The site on this target, ribosomal RNA large subunit methyltransferase H from Alphaproteobacteria, poses a mixed chemical problem. Hydrophobic side chains on its helices lie among charged residues and polar loops, so a binder must cover the oily surface while compensating polar groups for the water they lose.

Target sequence: MKIEILYLDKFKFEFEEKLFTIYLERLKKISKNQFSQINTLKISHKKLSERLLHNRKNEIIIILDERGDNLTTHGFKDLILKSGTRDKVFIIGSTDGFDKNILKMSDRVISLSRMTLTHSFAAIILLEQIYRSVTIEVNHPYHRN

Starting nanobody (VHH) sequence: DVQLVESGGGLVQPGGSLRLSCAASGFTVSDAYMGWFRQAPGKEREFIGAIGDSGDPLYYEVSEKGRFTISRDNSKNTLYLQMNSLRPEDTAVYYCAAAIQTPSGNAENYWGQGTLVTVSS

Co-folded model of the target and the binder:
């Protein structure tokens, strides 16, 4: 199972990009048995629309939007680890948000917080939650009840 | 069975207009995310644009000059591509595509067989 993280806006600050990279590398190290590949990429609105029409069969497209379902840590873990073997594709929007029609045609729309987050922080928090999900699955002491 | 059948292709002069149709069966077009692609000889398939399940305006317009317009007629269960101010570089096979949720809850993508558009003097 592959993980992809697609973002519409680049990081605003170098420290945000650095922190994202640190969590990405930590995740890759501990998740070799869960994920065959973890990719991150900037994507255009055009490419997002194209993807919704072309590559749906082998993947679950999950959009991060404040209007989405607010998941617990356990609920998020189940989404990525217990929802079958299809690849998980996370889409992180721009400051302008997502068109309602784009949201309708994704497989899931989730929110990482009831509070409004920048796209940079949403990306970093996403990686931390994926990392945490793997640590729970393998009984690593990172997560505490 | 889900089917998409494109029609309306043919030979047209530069500067001309053409309307392509995509007749859908096995699903209701208003329940789907639909769009148009094209493939010129020797080139990769190119995304033109899409329309949402509500029939709201185009999500993305590929042409910078607004030469192409995507529309839908729910009563005929048909998607359209209106092409204006056609140029020789618009010569391609044009494909209709749909993303549809199945009864199992998975989304699946379907393609038509294509219709050839040739723009030449």
């Amino acid at each position: 199972m592959k993980i992809e993280i697609l973002y519409l806006d680049k990081f605003k600050f170098e420290f945000e990009e650095k922190l994202f990279t640190i969590y990405l590398e930590r995740l890759k190290k501990i998740s070799k048995n869960q994920f065959s590949q973890i990719n991150t990429l900037k994507i255009s609105h055009k490419k997002l629309s194209e993807r919704l029409l072309h590559n749906r069969k082998n993947e679950i497209i999950i959009i991060l939007d404040e209007r989405g379902d607010n998941l617990t840590t356990h609920g998020f873990k189940d989404l990525i680890l217990k929802s079958g073997t299809r690849d998980k594709v996370f889409i992180i929007g721009s400051t302008d948000g997502f068109d309602k029609n784009i949201l309708k045609m994704s497989d899931r729309v989730i929110s990482l917080s009831r509070m409004t987050l920048t796209h940079s922080f949403a990306a970093i928090i996403l990686l931390e939650q994926i990392y945490r999900s793997v640590t729970i699955e393998v009984n690593h002491p990172y997560h505490r009840n | 069975d889900v089917q998409l059948v494109e029609s309306g292709g043919g030979l047209v002069q530069p500067g001309g207009s053409l309307r392509l149709s995509c007749a859908a069966s096995g699903f209701t077009v208003s329940d789907a995310y639909m769009g148009w692609f094209r493939q010129a000889p020797g080139k990769e398939r190119e995304f033109i644009g899409a329309i949402g399940d509500s029939g709201d305006p185009l999500y993305y317009e590929v042409s910078e000059k607004g030469r192409f317009t995507i529309s839908r007629d729910n009563s005929k269960n048909t998607l359209y591509l209106q092409m204006n101010s056609l140029r020789p570089e618009d010569t391609a096979v044009y494909y209709c595509a749909a993303a549809i949720q199945t009864p199992s809850g998975n989304a699946e993508n379907y393609w038509g067989q294509g219709t050839l558009v040739t723009v030449s003097s």

The structures and binding effects described here may be plausible, but they are computed rather than measured. Residues are numbered sequentially along each chain, not by an antibody scheme. Each candidate is made from, and compared with, the parent sequence, meaning the best design so far.

## Candidate 1: N109W

Does N109W leave binding intact?

No, it is predicted to impair binding. The binder's Asn109, in CDR3, hydrogen-bonds to the backbone of target Leu52 and Leu53 and rests against His54. The tryptophan variant cannot be placed reliably, but a bulky indole is probably a poor substitute for a small amide that pairs with backbone.

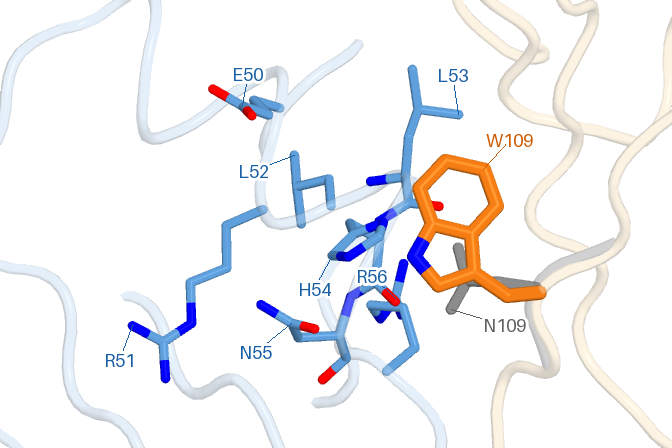
N109W laid onto the parent's pose near target Leu52, Leu53 and His54, with the old side chain gray, the new one orange and target residues blue. Each close-up shows one of several predicted models, with close polar atoms joined by dashes; the discussion ignores those that don't recur across predictions.

## Candidate 2: A99L+N106R

Does A99L+N106R hurt the nanobody's binding?

No, it greatly helps predicted binding. In CDR3, Ala99 only grazes the target, whereas Leu99 packs against target Leu52, Arg56 and Met105. Binder Asn106 scarcely reaches target Arg86, while Arg106 hydrogen-bonds to the backbone of Lys57 and Glu59 and forms a salt bridge with Asp107, despite the nearby positive charges of Arg56 and Arg86.

Better hydrophobic filling and longer polar reach could each contribute, and the pair does not separate them. Both mutations enter the parent sequence.

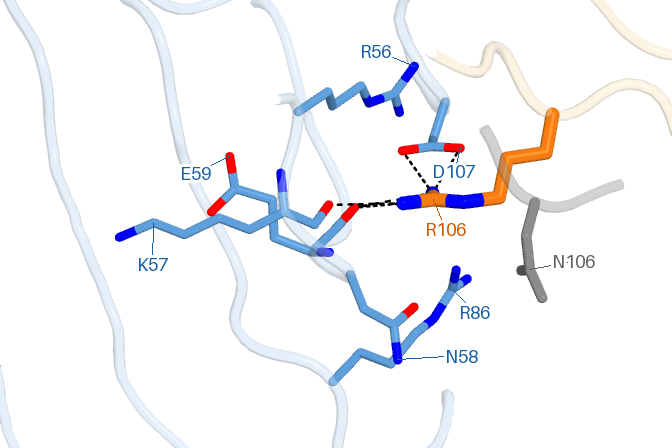
N106R with target Arg56, Lys57, Glu59, Arg86 and Asp107.

## Candidate 3: L58T

Is the L58T variant a gain or a loss for binding?

Seemingly neither; the prediction is a wash. Leu58 in CDR2 just brushes target Asp99, and threonine lies equally loosely near Ser49 and Asp99. Binder Tyr59 loses its packing against target His45 and Ser49 at no evident cost. The parent sequence keeps leucine.

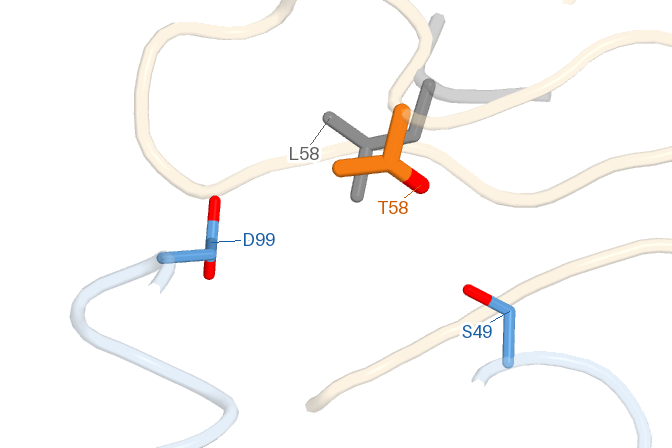
L58T with target Ser49 and Asp99.

## Candidate 4: L58H

What does L58H do to the strength of the complex?

Nothing notable in the model. Like leucine, the binder's histidine makes only glancing contact with target Asp99, which may be why added polarity matters so little. It is not carried forward.

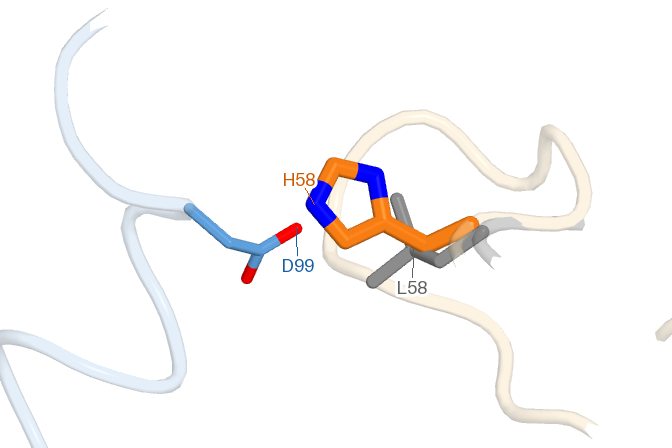
L58H with target Asp99.

## Candidate 5: L58Y

Does L58Y leave binding intact?

No, it severely impairs predicted binding, and no dependable pose emerges. Leucine's faint contact with target Asp99 does not explain this. Since threonine and histidine are tolerated, the larger tyrosine may exceed the room available to this part of CDR2.

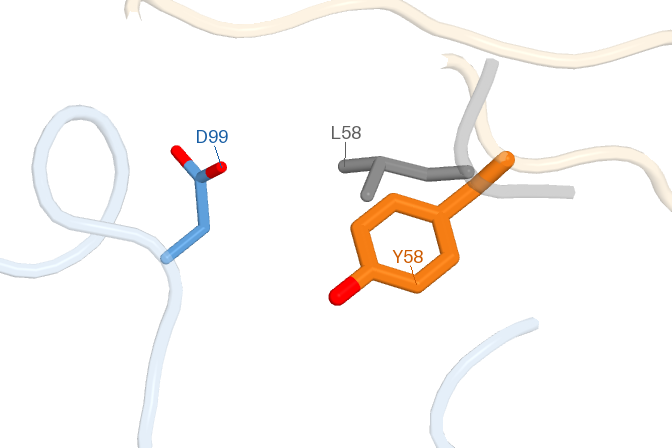
L58Y laid onto the parent's pose beside target Asp99.

## Candidate 6: R106D

Does R106D hurt binding?

Yes, it hurts modelled binding badly. Binder Arg106 bonds to the backbone of target Lys57 and Glu59 and pairs with Asp107, but aspartate holds no lasting contact. A negative charge might look attractive near target Arg56 and Arg86, yet aspartate is probably too short to replace the lost bonds and may be repelled by Asp107.

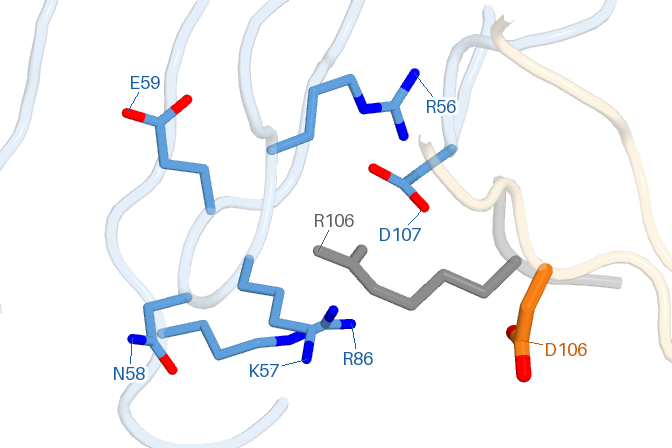
R106D with target Arg56, Lys57, Glu59, Arg86 and Asp107.

## Candidate 7: Y59K

Would you call Y59K a gain or a loss for binding?

Seemingly a gain, as computed. Tyr59 in CDR2 lies against target His45, Lys46 and Ser49. Lysine instead forms a salt bridge with target Asp96, while binder Tyr33 gains packing on Leu52 and binder Tyr60 on His45. The charge pair and the resettled neighbors plausibly outweigh the lost ring contacts. Y59K joins the parent sequence.

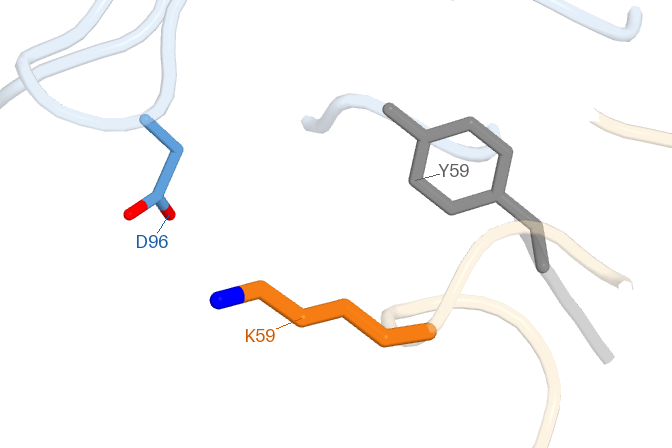
Y59K with target Asp96, the old binder laid onto the new pose.

## Candidate 8: D31Q+A98V

What does D31Q+A98V do to the strength of the complex?

It weakens the modelled complex sharply. Asp31 in CDR1 lightly touches target Lys104 and Met105, and glutamine finds no steady partner. In CDR3, valine at 98 skims target Leu53 just as alanine does. The binder shifts, however, separating its Tyr33 from target Leu52 and its Asp53 from target Asp99. That shift may explain the loss, though neither mutation can be singled out.

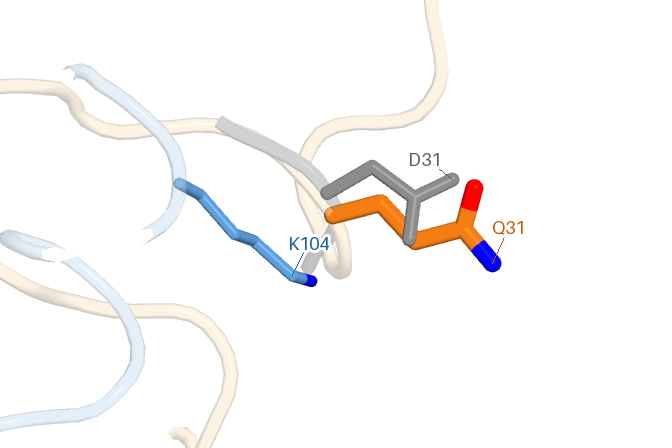
D31Q with target Lys104.

## Candidate 9: R106Y+A107G

Does R106Y+A107G leave binding intact?

No, binding is expected to suffer. Binder Tyr106 packs against and hydrogen-bonds to target Arg86, removing a close approach of positive charges but giving up arginine's bonds to the Lys57 and Glu59 backbone. Next door in CDR3, glycine loses Ala107's packing on target Met105 and hardly meets Arg56. Either loss, or a floppier loop, could be responsible.

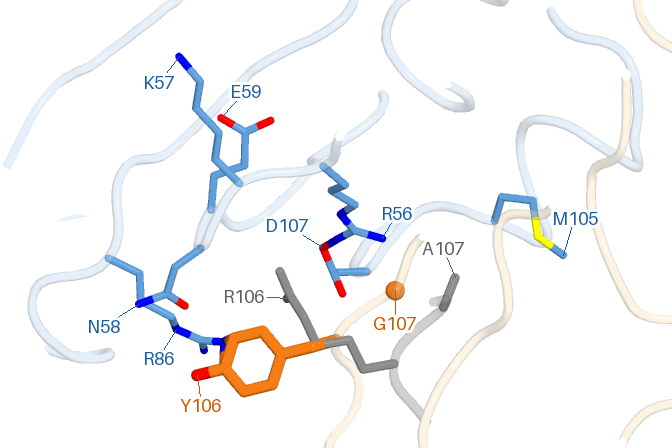
R106Y+A107G with target Arg56, Lys57, Glu59, Arg86 and Met105.

## Candidate 10: D53N

Does D53N hurt binding?

Yes, it hurts predicted binding. Asp53 in CDR2 packs against target Asp99 and Lys100, with hydrogen bonds involving backbone at both. Neutralizing it should ease repulsion from Asp99, yet asparagine keeps no stable contact. Binder Ala32 also loses its backbone hydrogen bond to target Asn101. The carboxylate may help position this region in a way the amide cannot.

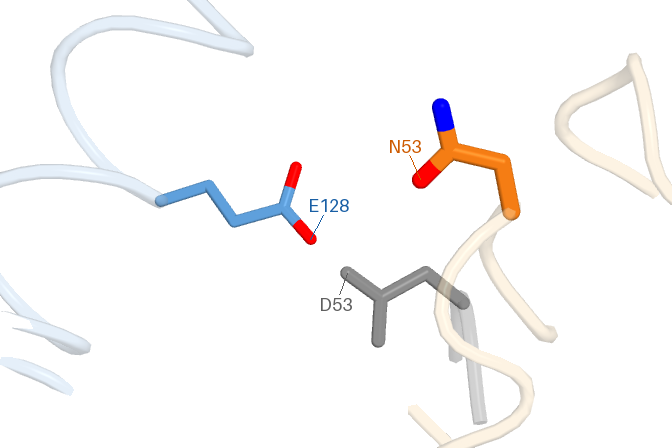
D53N with target Glu128, the old binder laid onto the new pose.

## Candidate 11: D53Y+Q101D

Is D53Y+Q101D a gain or a loss, in your view?

Seemingly a large loss in predicted binding. In the parent sequence, Asp53 engages target Asp99 and Lys100, while Gln101 in CDR3 leans on target Met105. The candidate has no trustworthy pose, so its contacts are unknown. Losing Asp53 is a reasonable suspect given D53N, but the new charge at 101 may also cost something.

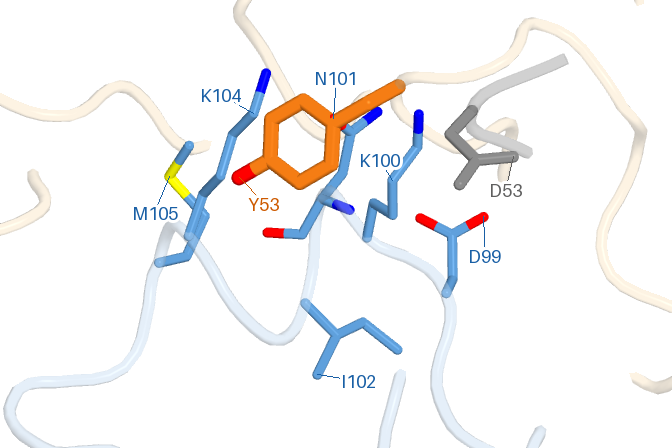
D53Y laid onto the parent's pose near target Asp99, Lys100 and Asn101.

## Candidate 12: K59Y+R106Y

What does K59Y+R106Y do to the strength of the complex?

It is predicted to weaken it greatly, leaving the binding geometry uncertain. The mutations remove the lysine that pairs with target Asp96 and the arginine that bonds to the backbone of target Lys57 and Glu59. Earlier single mutations favor both basic residues, so both changes probably contribute.

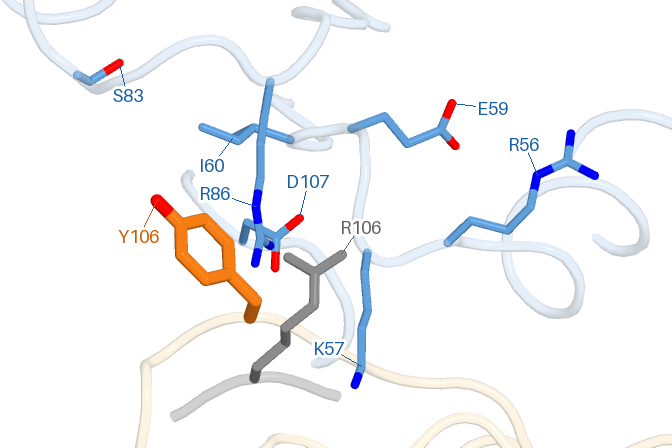
R106Y with target Arg56, Lys57, Glu59, Arg86 and Asp107.

## Candidate 13: Y33F+Q101K

Does Y33F+Q101K leave binding intact?

Yes, and it improves the predicted binding. In CDR1, Phe33 gives up tyrosine's hydrogen bond to target Ser49 and its contact with Asn101, but still packs against Ser49, Leu52, Leu53 and Ile102. Binder Lys101 keeps glutamine's contact with target Met105 and adds hydrogen bonds to the backbone of Lys104 and Ser106.

The ring seems sufficient for the hydrophobic patch, and lysine's amino group suits backbone carbonyls, though their separate effects are unknown. Both mutations pass into the parent sequence.

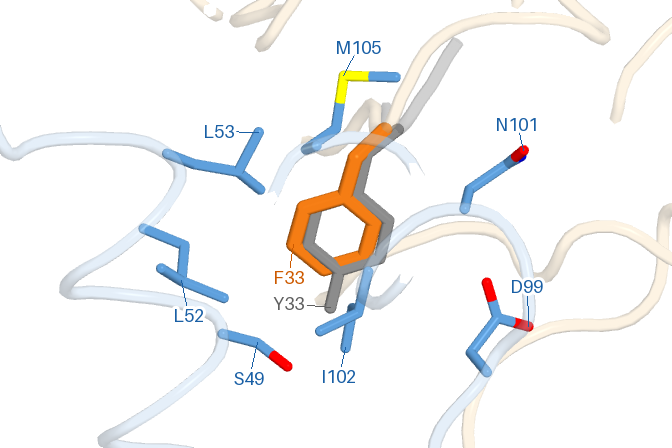
Y33F with target Ser49, Leu52, Leu53, Asn101 and Ile102.

## Candidate 14: A107L+N109F

Does A107L+N109F hurt binding?

Yes, computed binding falls steeply. Binder Leu107 contacts target Met105 as alanine does. Phe109 lies against target Leu53, His54 and Asn55, but its ring cannot reproduce asparagine's hydrogen bonds to the Leu52 and Leu53 backbone. Binder Ser30 and Ala32 also lose their bonds to target Asn101, and binder Tyr60 its bond to Ser49. The added hydrophobic bulk apparently fails to repay these polar losses.

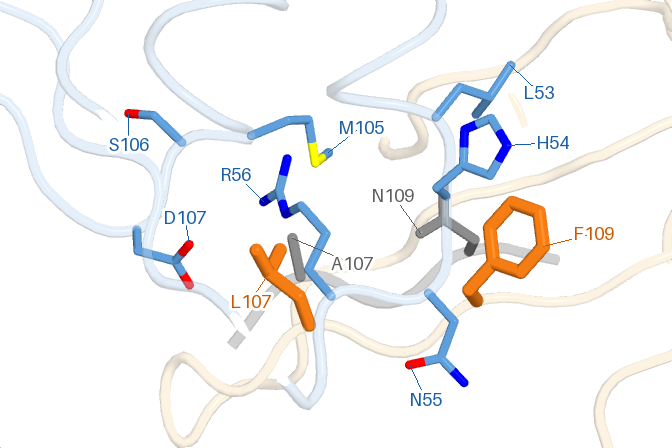
A107L+N109F with target Leu53, His54, Asn55 and Met105.

## Candidate 15: G35M+D53G

Would you judge G35M+D53G a gain or a loss for binding?

Seemingly a heavy loss, by prediction, with no convincing placement of the binder. Gly35 in CDR1 sits at the edge of contact with target Leu53, so methionine might crowd that spot. Glycine at 53 removes the side chain that meets target Asp99 and Lys100. Either change could account for the result.

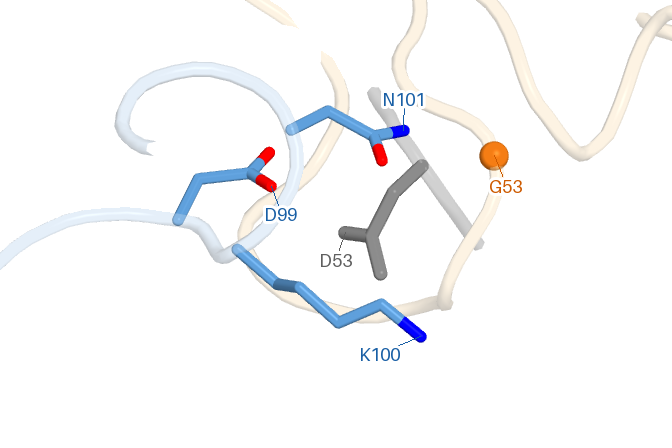
D53G with target Asp99, Lys100 and Asn101.

## Candidate 16: F33I+L58F

What does F33I+L58F do to the strength of the complex?

It weakens it in the model. Binder Ile33 retains target Leu53 and Ile102 but trades Ser49 and Leu52 for Asn101 and Met105. Binder Leu58 by now packs on target Asp99, and phenylalanine extends that contact to Ile102. Meanwhile, binder Tyr60 loses its hold on target Lys46 and Ser49. Together the mutations may draw the interface away from that helix.

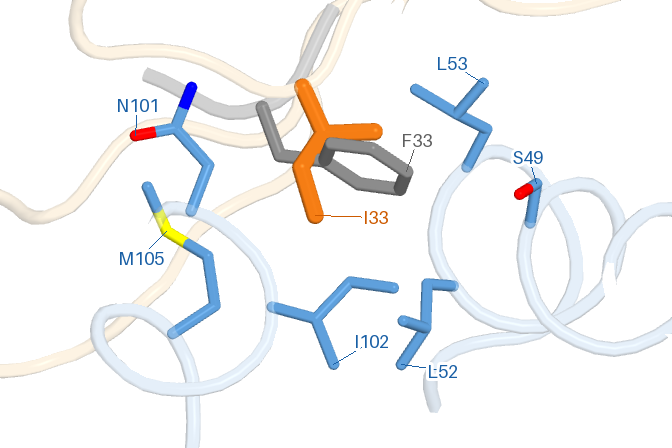
F33I with target Ser49, Leu52, Leu53, Asn101, Ile102 and Met105.

## Candidate 17: A107Y+N109I

Does A107Y+N109I leave binding intact?

No, it strongly impairs predicted binding, and the pose is unresolved. Isoleucine lacks the amide with which binder Asn109 bonds to the backbone of target Leu52 and Leu53. Tyrosine may also be too large where Ala107 meets target Met105, although the pair cannot establish that.

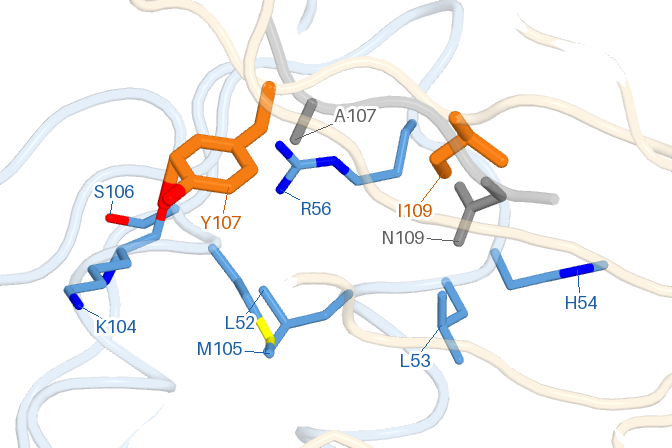
A107Y+N109I with target Leu52, Leu53, Arg56 and Met105.

## Candidate 18: D31W

Does D31W hurt binding?

Yes, it is expected to hurt binding greatly. In this parent sequence, Asp31 forms a salt bridge with target Lys104. Tryptophan cancels that pairing and only skirts Lys104 and Met105. Binder Ser30 loses its backbone bond to target Asn101, and binder Ala107 its packing on Met105. Charge seems more useful here than hydrophobic area.

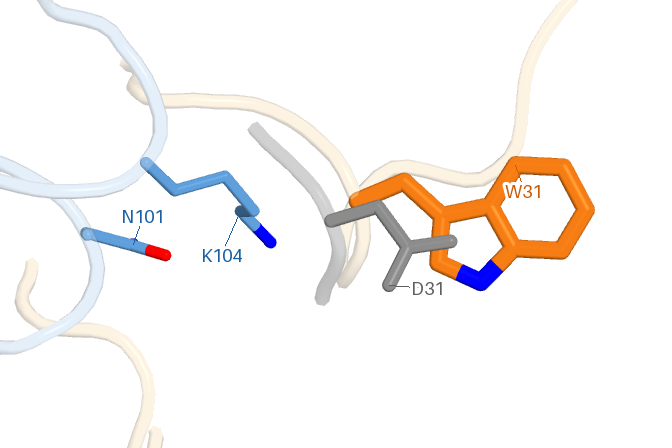
D31W with target Asn101 and Lys104.

## What this target wants from a binder

The best design of the series is candidate 13, which carries Y33F+Y59K+A99L+Q101K+N106R. It is predicted to bind far better than the start, and its interface is modelled with confidence.

Final sequence: DVQLVESGGGLVQPGGSLRLSCAASGFTVSDAFMGWFRQAPGKEREFIGAIGDSGDPLKYEVSEKGRFTISRDNSKNTLYLQMNSLRPEDTAVYYCAALIKTPSGRAENYWGQGTLVTVSS

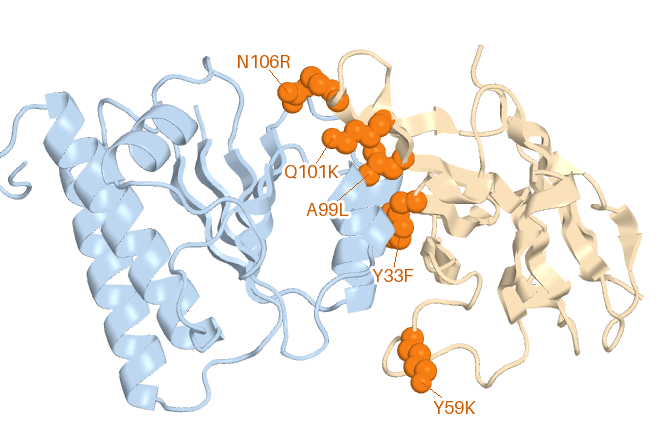
The whole final complex, with the target pale blue, the binder pale orange and side chains that differ from the start as orange spheres.

The predictions favor a hydrophobic center, with binder Phe33 over target Leu52, Leu53 and Ile102, and binder Leu99 against Leu52 and Met105. The framework aromatics Phe37, Phe47, Tyr60 and Trp111 line the target helix from His45 to His54, although no candidate tests them.

Around that center, they favor polar side chains that reach the target's backbone: lysine at binder position 101, arginine at 106 and asparagine at 109. They also favor aspartate at 31, opposite target Lys104, and at 53, even beside target Asp99. Lysine is preferred to tyrosine at 59, though its salt bridge to target Asp96 is not among the final model's contacts. The benefits of Phe33, Leu99 and Lys101 are less certain individually, because each arrives with another mutation.

The predictions argue against replacing the polar anchors at binder positions 31, 53, 106 and 109 with bulky hydrophobic or aromatic residues, and against tyrosine at the otherwise fairly tolerant position 58. They also discourage neutralizing or reversing a charge merely because a like charge lies nearby, since that side chain may be supplying hydrogen bonds worth more than the repulsion costs.